# Design review: a two-helix minibinder against a type II restriction enzyme

## The target and its site

The target is a type II restriction enzyme from Metamycoplasma auris; enzymes of this class cut DNA at or near specific short sequences. The chain used here may be only one domain of it.

Target sequence: MKMSSLIDYVLGIEVGLDSNSRKNRNGKKMEQLVEKYLVDSNFKKEVDFFTQMTTKKLIDIFKIDILNELPIKKFDFVIKYKKQIYAVECNYYKSGGSKVSEIVRSYKNLLDDLRKINNFHFLWITDGFGWIKEKNHLKDALLSIDNIFNLDDLEKKGILNILESIK

The site mixes grease and charge. Target residues Phe129, Trp131, Ile132, Leu138, Leu142 and Leu143 offer hydrophobic surface, with Lys133, Lys135 and Lys139 among them. Acidic residues lie around these: Asp8, Asp127, Asp146, Asp152 and Asp153. Ile7, Phe149 and Asn150 complete the main surroundings.

The binder is a 63-residue minibinder whose contacts come from two helices.

Starting binder sequence: MKKKKKKKKSGRKTRAEKLRKWIRMIESIYEYARKRGEVTEDFKKLIESLRKDFDKYLEEEKR

Folding the sequences together gives this model.
């Protein structure tokens, strides 16, 4: 399995593609990478994982009533594995940005609410060179938010081991 | 007889594990840039500084 070539693929496409939608492309490419890792681990789309899932769809499909009391959210992925549900946000920070601290705060608040739900977990998959300039915000995130992983984690551990490590 | 220790308030071992992961994540970004030939001297200095800071933290934990 060639997980490192997926990272190369994303970077190569960004270099060789039209730059006028580059911001949206980085986010979409990160989602494509994560989906590739899921498919390579024999997860089936629309059976074992779902994309662009709103909390309303989560309530409908998984009958999680406490989500009615939360703000409407859309998760990049929802993974069903061994009777656990994993809501996933993924992003790639190509350059440093001022919005990182807001995202960290938003996910801290979200995680506090989601911890009340049995067999339901939040997972943040993030990477990108922008974290170098935002290293202290990354430190704050890791100190306050559980279940943060990057592409190196996906390459070395694999998605199954990552999911197994979350309790 | 088993103890399920959930994530509670701050604990030194838990903090050290999180800081080690922080360093590992930064190092992985550096290694990826190095393989691409995109490593700058600023990146090298940053990584060295982070390792020094973490070593000092571990030294203080032994107190």
């Amino acid at each position: 399995m060639k997980m490192s070539s997926l990272i190369d693929y994303v970077l190569g496409i960004e270099v060789g593609l039209d730059s006028n939608s580059r911001k949206n492309r980085n986010g979409k490419k990160m989602e494509q990478l994560v989906e590739k890792y899921l498919v390579d681990s024999n997860f089936k789309k629309e059976v074992d994982f779902f994309t662009q899932m709103t909390t309303k769809k989560l309530i409908d499909i998984f009958k999680i009533d406490i989500l009615n009391e939360l703000p409407i959210k859309k998760f990049d992925f929802v993974i069903k594995y061994k009777k656990q549900i994993y809501a996933v946000e993924c992003n790639y920070y190509k350059s440093g940005g001022s919005k990182v601290s807001e995202i960290v705060r938003s996910y801290k608040n979200l995680l506090d609410d989601l911890r009340k739900i049995n067999n339901f977990h939040f997972l943040w998959i993030t990477d990108g060179f922008g974290w170098i300039k935002e290293k202290n915000h990354l430190k704050d995130a890791l100190l306050s938010i559980d279940n943060i992983f990057n592409l190196d984690d996906l390459e070395k551990k694999g998605i199954l081991n990552i999911l197994e490590s979350i309790k | 007889m088993k103890k399920k220790k959930k994530k509670k308030k701050s604990g030194r071992k838990t903090r050290a594990e999180k800081l080690r992961k922080w360093i590992r994540m930064i190092e992985s970004i550096y290694e990826y840039a190095r393989k691409r030939g995109e490593v700058t001297e600023d990146f090298k200095k940053l990584i060295e500084s982070l390792r020094k800071d973490f070593d000092k933290y571990l030294e203080e934990e032994k107190r």

In the starting model, binder helix 1 did most of the work. Lys18, Leu19, Lys21 and Trp22 lay along Lys139, Leu142 and Leu143; Met25, Ile26 and Ile29 covered the middle; Tyr32 and Ala33 reached Phe129. From helix 2, Phe43, Leu46 and Leu50 touched Ile132 or Lys135.

None of these binders has been made or tested: the structures and the effects on binding are all computed.

## The middle of helix 1, facing Ile132 and Leu138

Trial 1 combined Ile26 to Glu, Arg36 to Phe and Leu46 to Phe. In the binder, Ile26 had rested against target Ile132, Lys135 and Leu138, Arg36 had only grazed Leu11, and Leu46 had covered Ile132 and Lys135. The triple mutant should bind the target far less avidly than the best design so far, according to the predictions, so the start was kept. The model gave no reliable placement for the new side chains. A charged Glu26 probably suited the greasy Ile132 and Leu138 poorly, though the other two changes may share the blame.

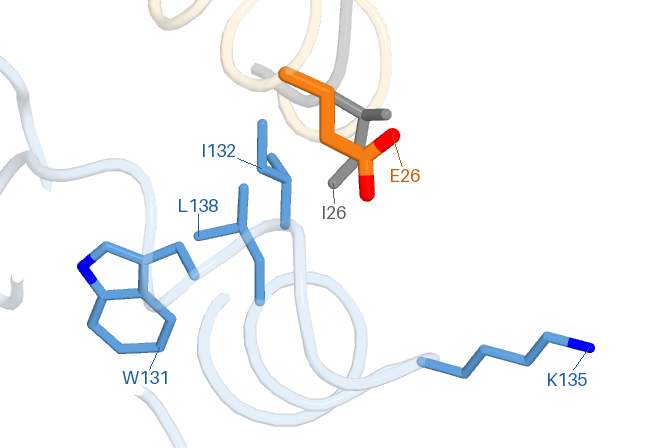
Binder Ile26 to Glu near target Trp131, Ile132, Lys135 and Leu138, with the old side chain gray, the new one orange and the target's residues blue. Each close-up shows one of several predicted models, with close polar atoms joined by dashes; the text follows the consensus of the predictions, so the two can differ.

Trial 2 returned to the start and made Ile26 to Leu, Ile29 to Val and Leu50 to Met. Ile29 had sat on Phe129 and Ile132, and Leu50 on Lys135. Let's talk about this trio: it was not predicted to change binding to the target noticeably, and it was not carried forward. Leu26 kept its neighbors and added Trp131, Val29 kept both of its own, and Met50 only grazed Lys135. Ser28 lost its contacts with Asn150 and Asp152. The likely reason for the small effect is that all three swaps stayed hydrophobic.

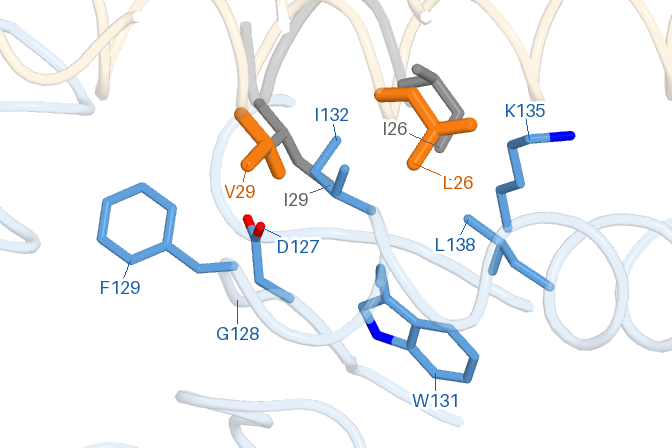
Binder Ile26 to Leu and Ile29 to Val beside target Phe129, Trp131, Ile132 and Leu138.

## The end of helix 1 and its partner in helix 2

Trial 3 made Lys21 to Thr, Arg36 to Leu and Leu46 to Ala. Lys21 had touched Leu142 and hydrogen-bonded to the backbone of Ile148. Consequence of the three changes: much stronger binding, as predicted, and all three were carried forward. Thr21 kept Leu142 but lost the hydrogen bond. Leu36 now lay against Asp8 and Gly12, and Ala46 still reached Ile132 and Lys135. Elsewhere, Glu38 and Phe43 gained contact with Phe129. The new contacts of Leu36 may have helped, but nothing here separates the three changes.

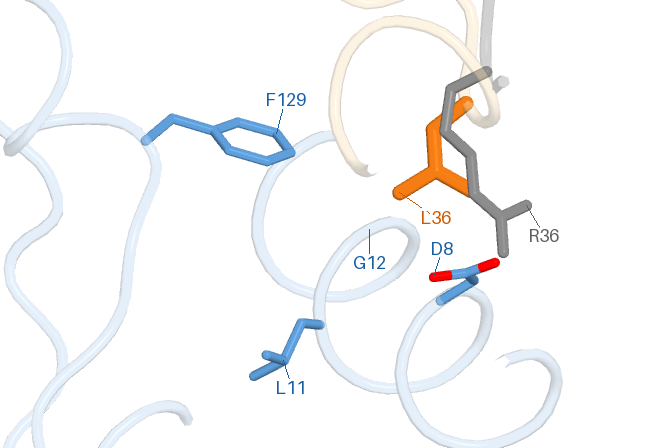
Binder Arg36 to Leu near target Asp8, Leu11, Gly12 and Phe129.

Trial 4 made Leu36 to Tyr, Ser49 to Pro and Leu50 to Phe. Ser49, on helix 2, had hydrogen-bonded to target Lys135, beside Leu50. Entry for this set; relative to the best design so far, predicted binding deteriorates severely, and the changes were dropped. Tyr36 gained a hydrogen bond to Asp8 but lost Gly12, Pro49 held no lasting contact, and Phe50 stayed on Lys135. Proline fits poorly inside a helix, which may be part of the cause.

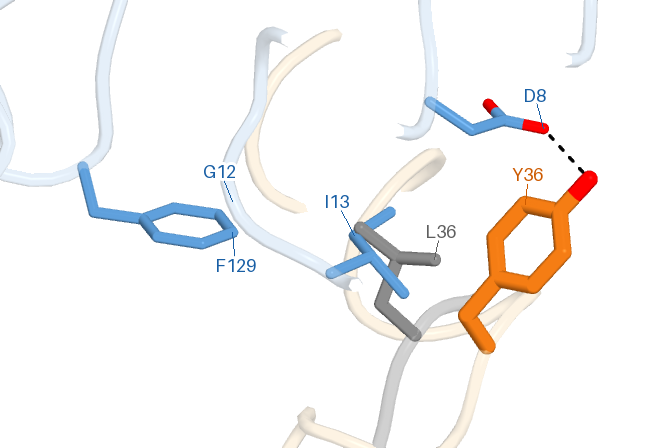
Binder Leu36 to Tyr near target Asp8, Gly12, Ile13 and Phe129.

## The polar rim around Asp152 and Asp127

Trial 5 made Ser28 to Tyr and Tyr32 to Arg. Ser28 had hydrogen-bonded to Asn150 and touched Asp152; Tyr32 had lain on Ile7 and hydrogen-bonded to Asp152. The double mutant should bind the target about as the best design so far does, by prediction, and that design stayed in place. Tyr28 kept Asp152 but lost Asn150. Arg32 formed a salt bridge with Asp127 and touched Ile7, Leu11 and Phe129. The new ionic contact may simply have offset the lost hydrogen bonds.

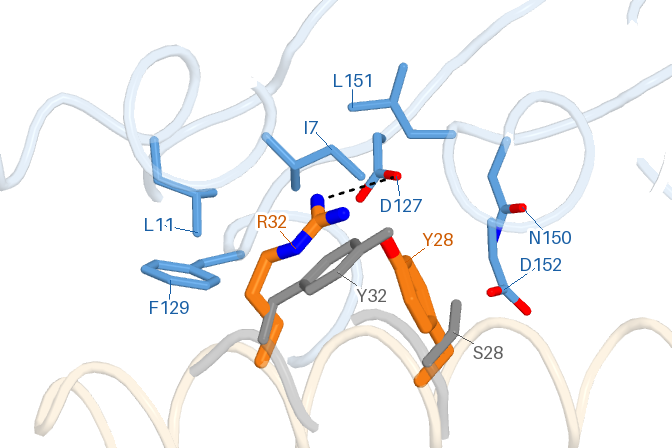
Binder Ser28 to Tyr and Tyr32 to Arg near target Ile7, Asp127, Phe129, Asn150 and Asp152.

Trial 6 made Lys18 to Ile, Leu19 to Glu and Ser28 to Lys. Lys18 had hydrogen-bonded to the backbone of Leu143, and Leu19 had covered Lys139 and Leu143. Let's talk about this combination: it was predicted to hurt binding to the target badly, and it was not kept. Ile18 touched Leu142 and Leu143, while Glu19 paired with Lys139 but gave up Leu143. Lys28 came near Lys156, a like charge. The whole binder shifted, and helix 2 lost contacts with Ile132. Repulsion at Lys156 may have contributed, alongside the other two changes.

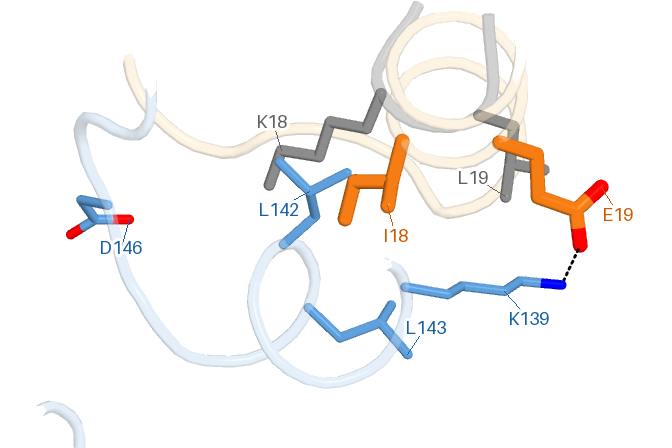
Binder Lys18 to Ile and Leu19 to Glu near target Lys139, Leu142, Leu143 and Asp146.

Trial 7 made Tyr32 to His, Leu36 to Gly and Leu50 to Glu. Consequence of the set: weaker binding, in the model's estimate, so the best design so far remained. His32 touched Ile7, Leu11 and Asp152 without the former hydrogen bond. Gly36 only brushed Ile13, whereas Leu36 had covered Asp8 and Gly12. Glu50 gained a salt bridge with Lys135 and contact with Ile132. Glycine has no side chain to cover the target, a plausible part of the loss that Glu50 did not make up.

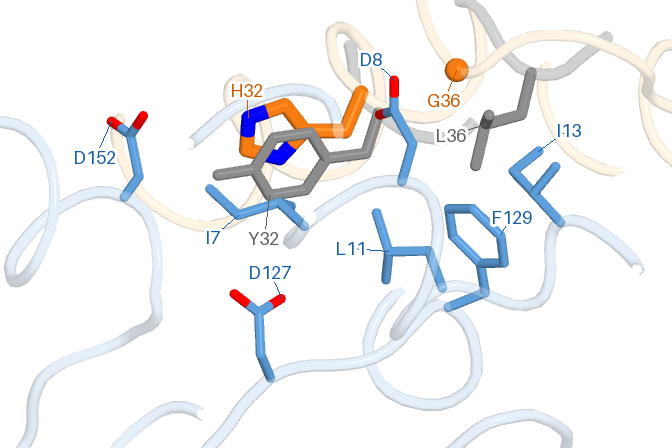
Binder Tyr32 to His and Leu36 to Gly near target Ile7, Asp8, Leu11, Ile13 and Asp152.

## The Trp131 and Asp127 patch

Trial 8 made Ile26 to Pro, Tyr30 to Arg and Ser49 to His. Ile26 had been touching Trp131, Lys135 and Leu138, Tyr30 had been on Ile132, and Ser49 had kept its hydrogen bond to Lys135. Entry for this trio; relative to the best design so far, binding is expected to deteriorate greatly, and nothing was carried forward. No dependable contacts could be assigned to the new residues. A proline in the middle of helix 1 probably disturbed the helix, but the trial does not isolate it.

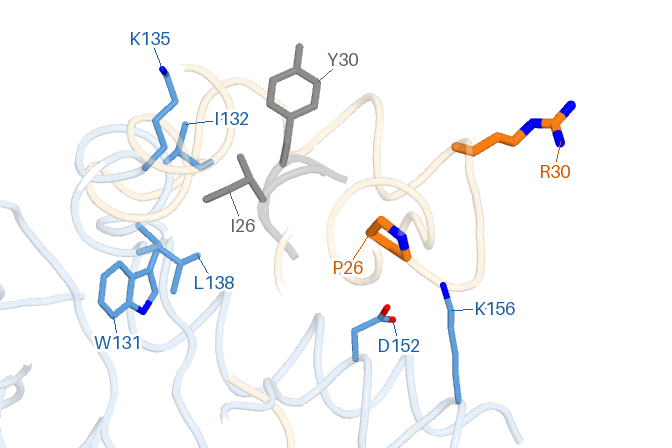
Binder Ile26 to Pro and Tyr30 to Arg, laid onto the earlier design's placement, near target Trp131, Ile132, Lys135 and Leu138.

Trial 9 made Ser28 to Tyr, Ile29 to Trp and Tyr32 to Arg. Ile29 had rested on Phe129, Trp131 and Ile132. The triple mutant should bind the target more avidly than the best design so far, on the predictions, and all three changes were carried forward. Trp29 kept those neighbors, added Asp127, Leu138 and Asn150, and hydrogen-bonded to Asp127. Arg32 now paired with Asp8 and touched Phe129, while Tyr28 stayed on Asp152. Trial 5 had tested the changes at 28 and 32 without any clear effect, so the gain most likely came from Trp29, a larger aromatic side chain with more surface to share.

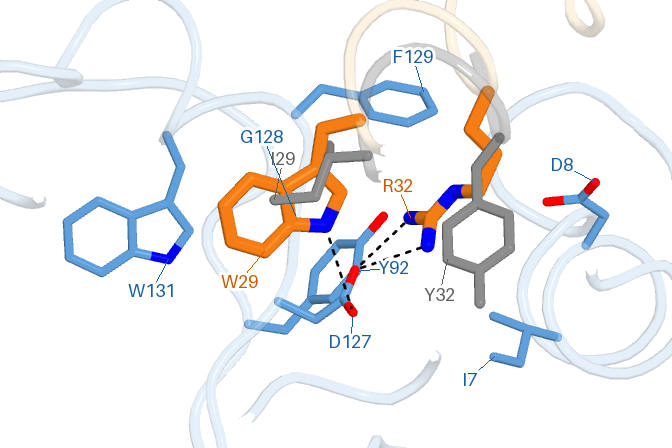
Binder Ile29 to Trp and Tyr32 to Arg near target Asp8, Asp127, Phe129 and Trp131.

## Helix 2 against Ile132 and Lys135

Trial 10 made Phe43 to Asp and Ser49 to Asp. Phe43 had covered Phe129, Ile132 and Lys133, and Ser49 had hydrogen-bonded to Lys135. Let's talk about this acidic pair: it was predicted to help binding to the target, and both changes were carried forward. Asp43 kept only Ile132, while Asp49 formed a salt bridge with Lys135. Opposite charge near the target's lysines is a reasonable explanation, though the two changes were not separated.

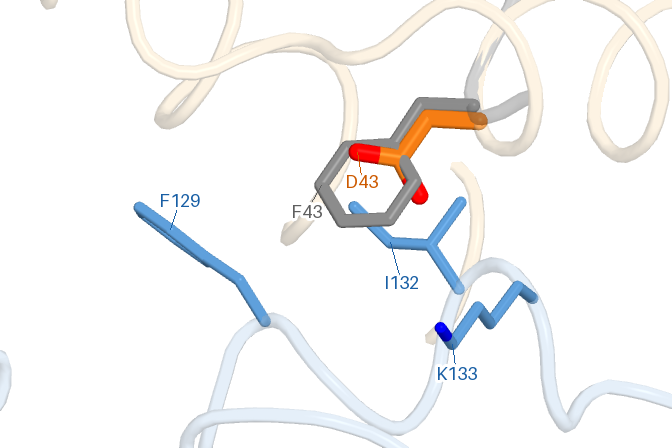
Binder Phe43 to Asp near target Phe129, Ile132 and Lys133.

## The Leu142 and Leu143 edge

Trial 11 made Lys18 to Phe, Met25 to Asn and Arg32 to Tyr. Lys18 had bonded to the backbone of Leu143 and paired with Asp146, Met25 had covered Leu138, Phe149 and Asn150, and Arg32 had paired with Asp8. Consequence of the three: severely weakened binding, by prediction, and the best design so far was retained. The model could not place the new side chains with any certainty. Two positive charges facing target acids were lost along with a greasy contact, which may explain the fall only as a group.

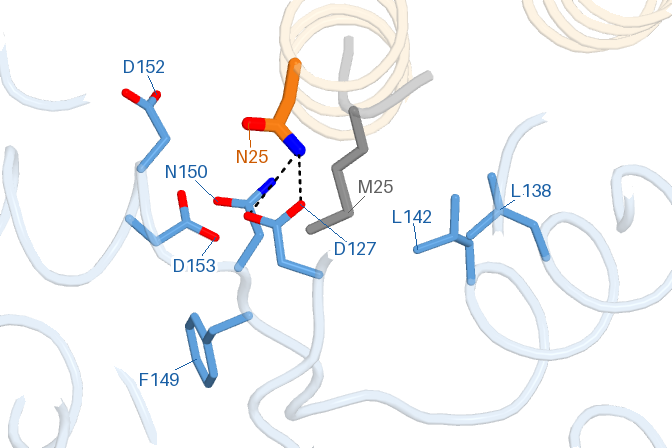
Binder Met25 to Asn near target Leu138, Leu142, Phe149 and Asn150.

Trial 12 made Lys18 to Arg and Glu38 to Lys. Glu38, in the loop between the helices, had touched Phe129. Entry for this pair; relative to the best design so far, predicted binding persists essentially unchanged, and neither change was adopted. Arg18 kept the salt bridge with Asp146 and hydrogen-bonded to the backbone of Leu142. Lys38 stayed on Phe129, while Asp49 lost its contacts with Lys135. Arginine preserves lysine's positive charge, which probably explains why position 18 tolerated the swap.

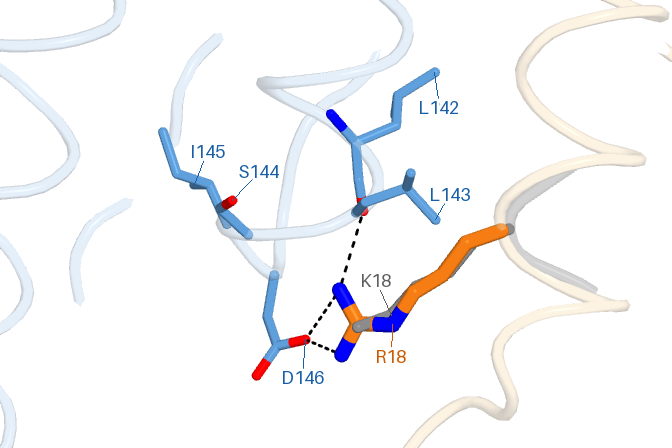
Binder Lys18 to Arg near target Leu142, Leu143 and Asp146.

## The aromatic position and its helix 2 neighbor

Trial 13 made Arg12 to Asn, Trp29 to Phe and Leu50 to Thr. Arg12 had no lasting target contact. The triple mutant should bind the target about as the best design so far does, the predictions suggest, and that design was kept. Phe29 held Asp127, Trp131, Ile132 and Asn150 but lost the hydrogen bond, Phe129 and Leu138. Asn12 grazed Ser165 and Lys167, and Thr50 grazed Lys135. Asp49 let go of Lys135, while Asp53 paired with Lys139. Phe29 remained aromatic, which may have preserved enough of the contact.

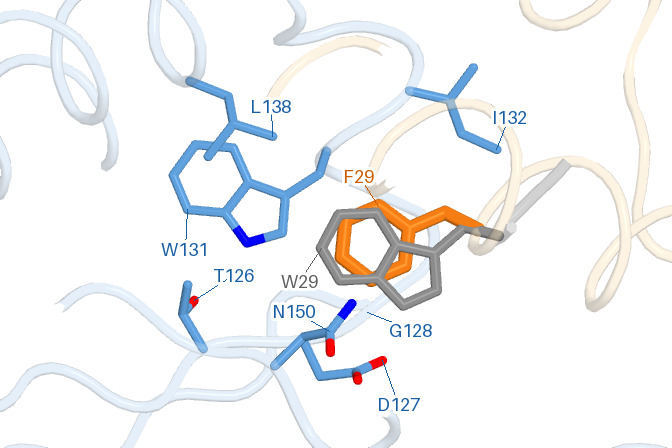
Binder Trp29 to Phe near target Asp127, Trp131, Ile132, Leu138 and Asn150.

Trial 14 made Ala33 to Asn and Leu50 to Phe. Ala33 had touched Phe129. Let's talk about this pair: it was predicted to hurt binding to the target severely, and it was rejected. Asn33 stayed on Phe129, and Phe50 gained Ile132 and Leu138 beside Lys135. Yet the binder shifted, and Lys18 and Leu19 lost Leu143. The bulk of Phe50 may have forced that shift, although Asn33 cannot be excluded.

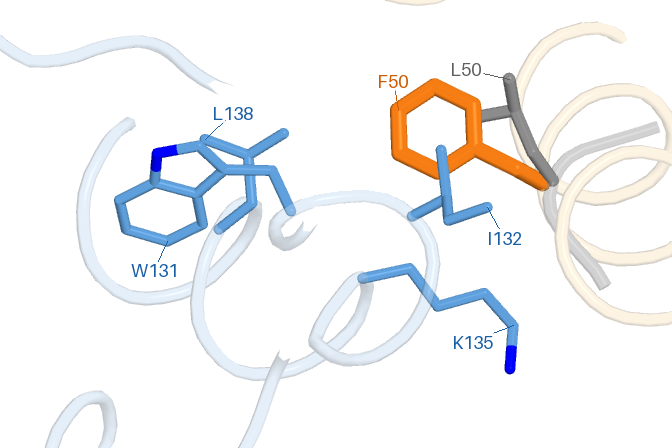
Binder Leu50 to Phe, with the old binder laid onto the new placement, near target Trp131, Ile132, Lys135 and Leu138.

Trial 15 made Leu19 to Glu, Trp29 to Tyr and Glu38 to Asp. Consequence of the set: binding weakened greatly, as computed, and no change was carried forward. Glu19 paired with Lys139 but lost Leu143. Tyr29 hydrogen-bonded to Asn150 and to the backbone of Thr126, yet lost Phe129 and Leu138. Asp38 barely reached Phe129. Replacing greasy Leu19 with a charge probably cost contact at Leu143, but its share of the loss is unknown.

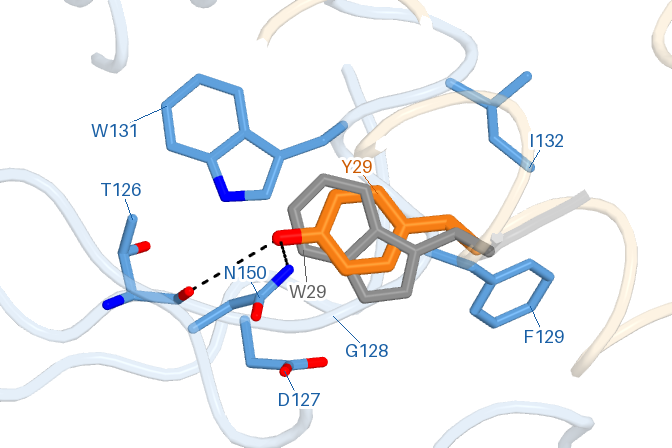
Binder Trp29 to Tyr near target Thr126, Asp127, Trp131, Ile132 and Asn150.

## Lys18 and Thr21 together

Trial 16 made Lys18 to Arg and Thr21 to Lys. Thr21 had touched Leu142. Entry for this pair; relative to the best design so far, binding is predicted to hold steady, and neither change was adopted. Arg18 again paired with Asp146, and Lys21 hydrogen-bonded to the backbone of Ile148. Met25 exchanged Leu138 and Phe149 for Leu142, and Asp49 lost touch with Lys135. These gains and losses may have roughly cancelled.

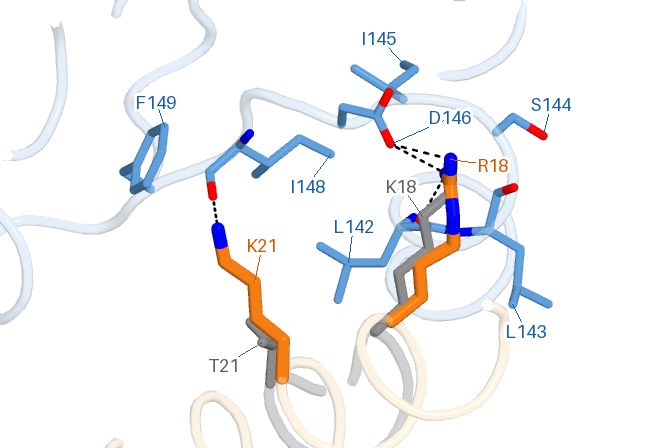
Binder Lys18 to Arg and Thr21 to Lys near target Leu142, Leu143, Asp146 and Ile148.

The overall best was the design from trial 10, predicted to bind far better than the start. It carried Lys21 to Thr, Ser28 to Tyr, Ile29 to Trp, Tyr32 to Arg, Arg36 to Leu, Phe43 to Asp, Leu46 to Ala and Ser49 to Asp.

Final binder sequence: MKKKKKKKKSGRKTRAEKLRTWIRMIEYWYERARKLGEVTEDDKKAIEDLRKDFDKYLEEEKR

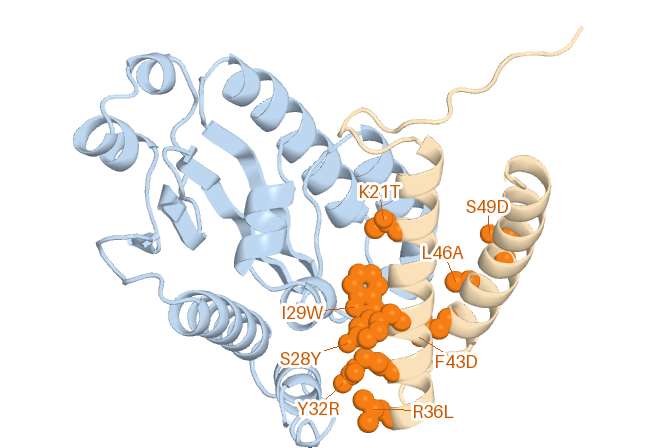
The whole final complex, with the target pale blue, the binder pale orange and the side chains that differ from the start shown as orange spheres.

## What this target wants from a binder

The predictions favor a greasy stripe along helix 1 with charges at its edges. Position 29 has the clearest case: a broad aromatic residue suits the patch of Phe129, Trp131 and Ile132. Trp gave the best-supported gain, and Phe appeared tolerable. Tyr occurred only in a poor combination. Position 26 favors Ile or Leu against Trp131, Ile132 and Leu138; Glu and Pro both appeared in sets that fell badly.

At the Leu143 edge, position 19 favors Leu, since both sets containing Glu did poorly despite its salt bridge with Lys139. Position 18 favors a positive charge near Asp146, with Lys and Arg about equal. Position 21 seems flexible. Arg32 can pair with target acids, but its benefit alone was not shown. Leu36 looks better than Gly or Tyr, with the caveat that every test there included other changes.

On helix 2, a small Ala46 and acidic residues at 43 and 49 belong to the best design. The contact between Asp49 and Lys135 is probably not essential, because several variants lost it without a clear predicted penalty. Position 50 accepted Met or Thr in neutral sets, while both sets with Phe fell sharply.

The predictions therefore advise against charge in the greasy stripe, proline within either helix, and extra bulk at position 50. They also show that a new salt bridge or hydrogen bond does not guarantee a gain if hydrophobic contact is lost or the binder shifts.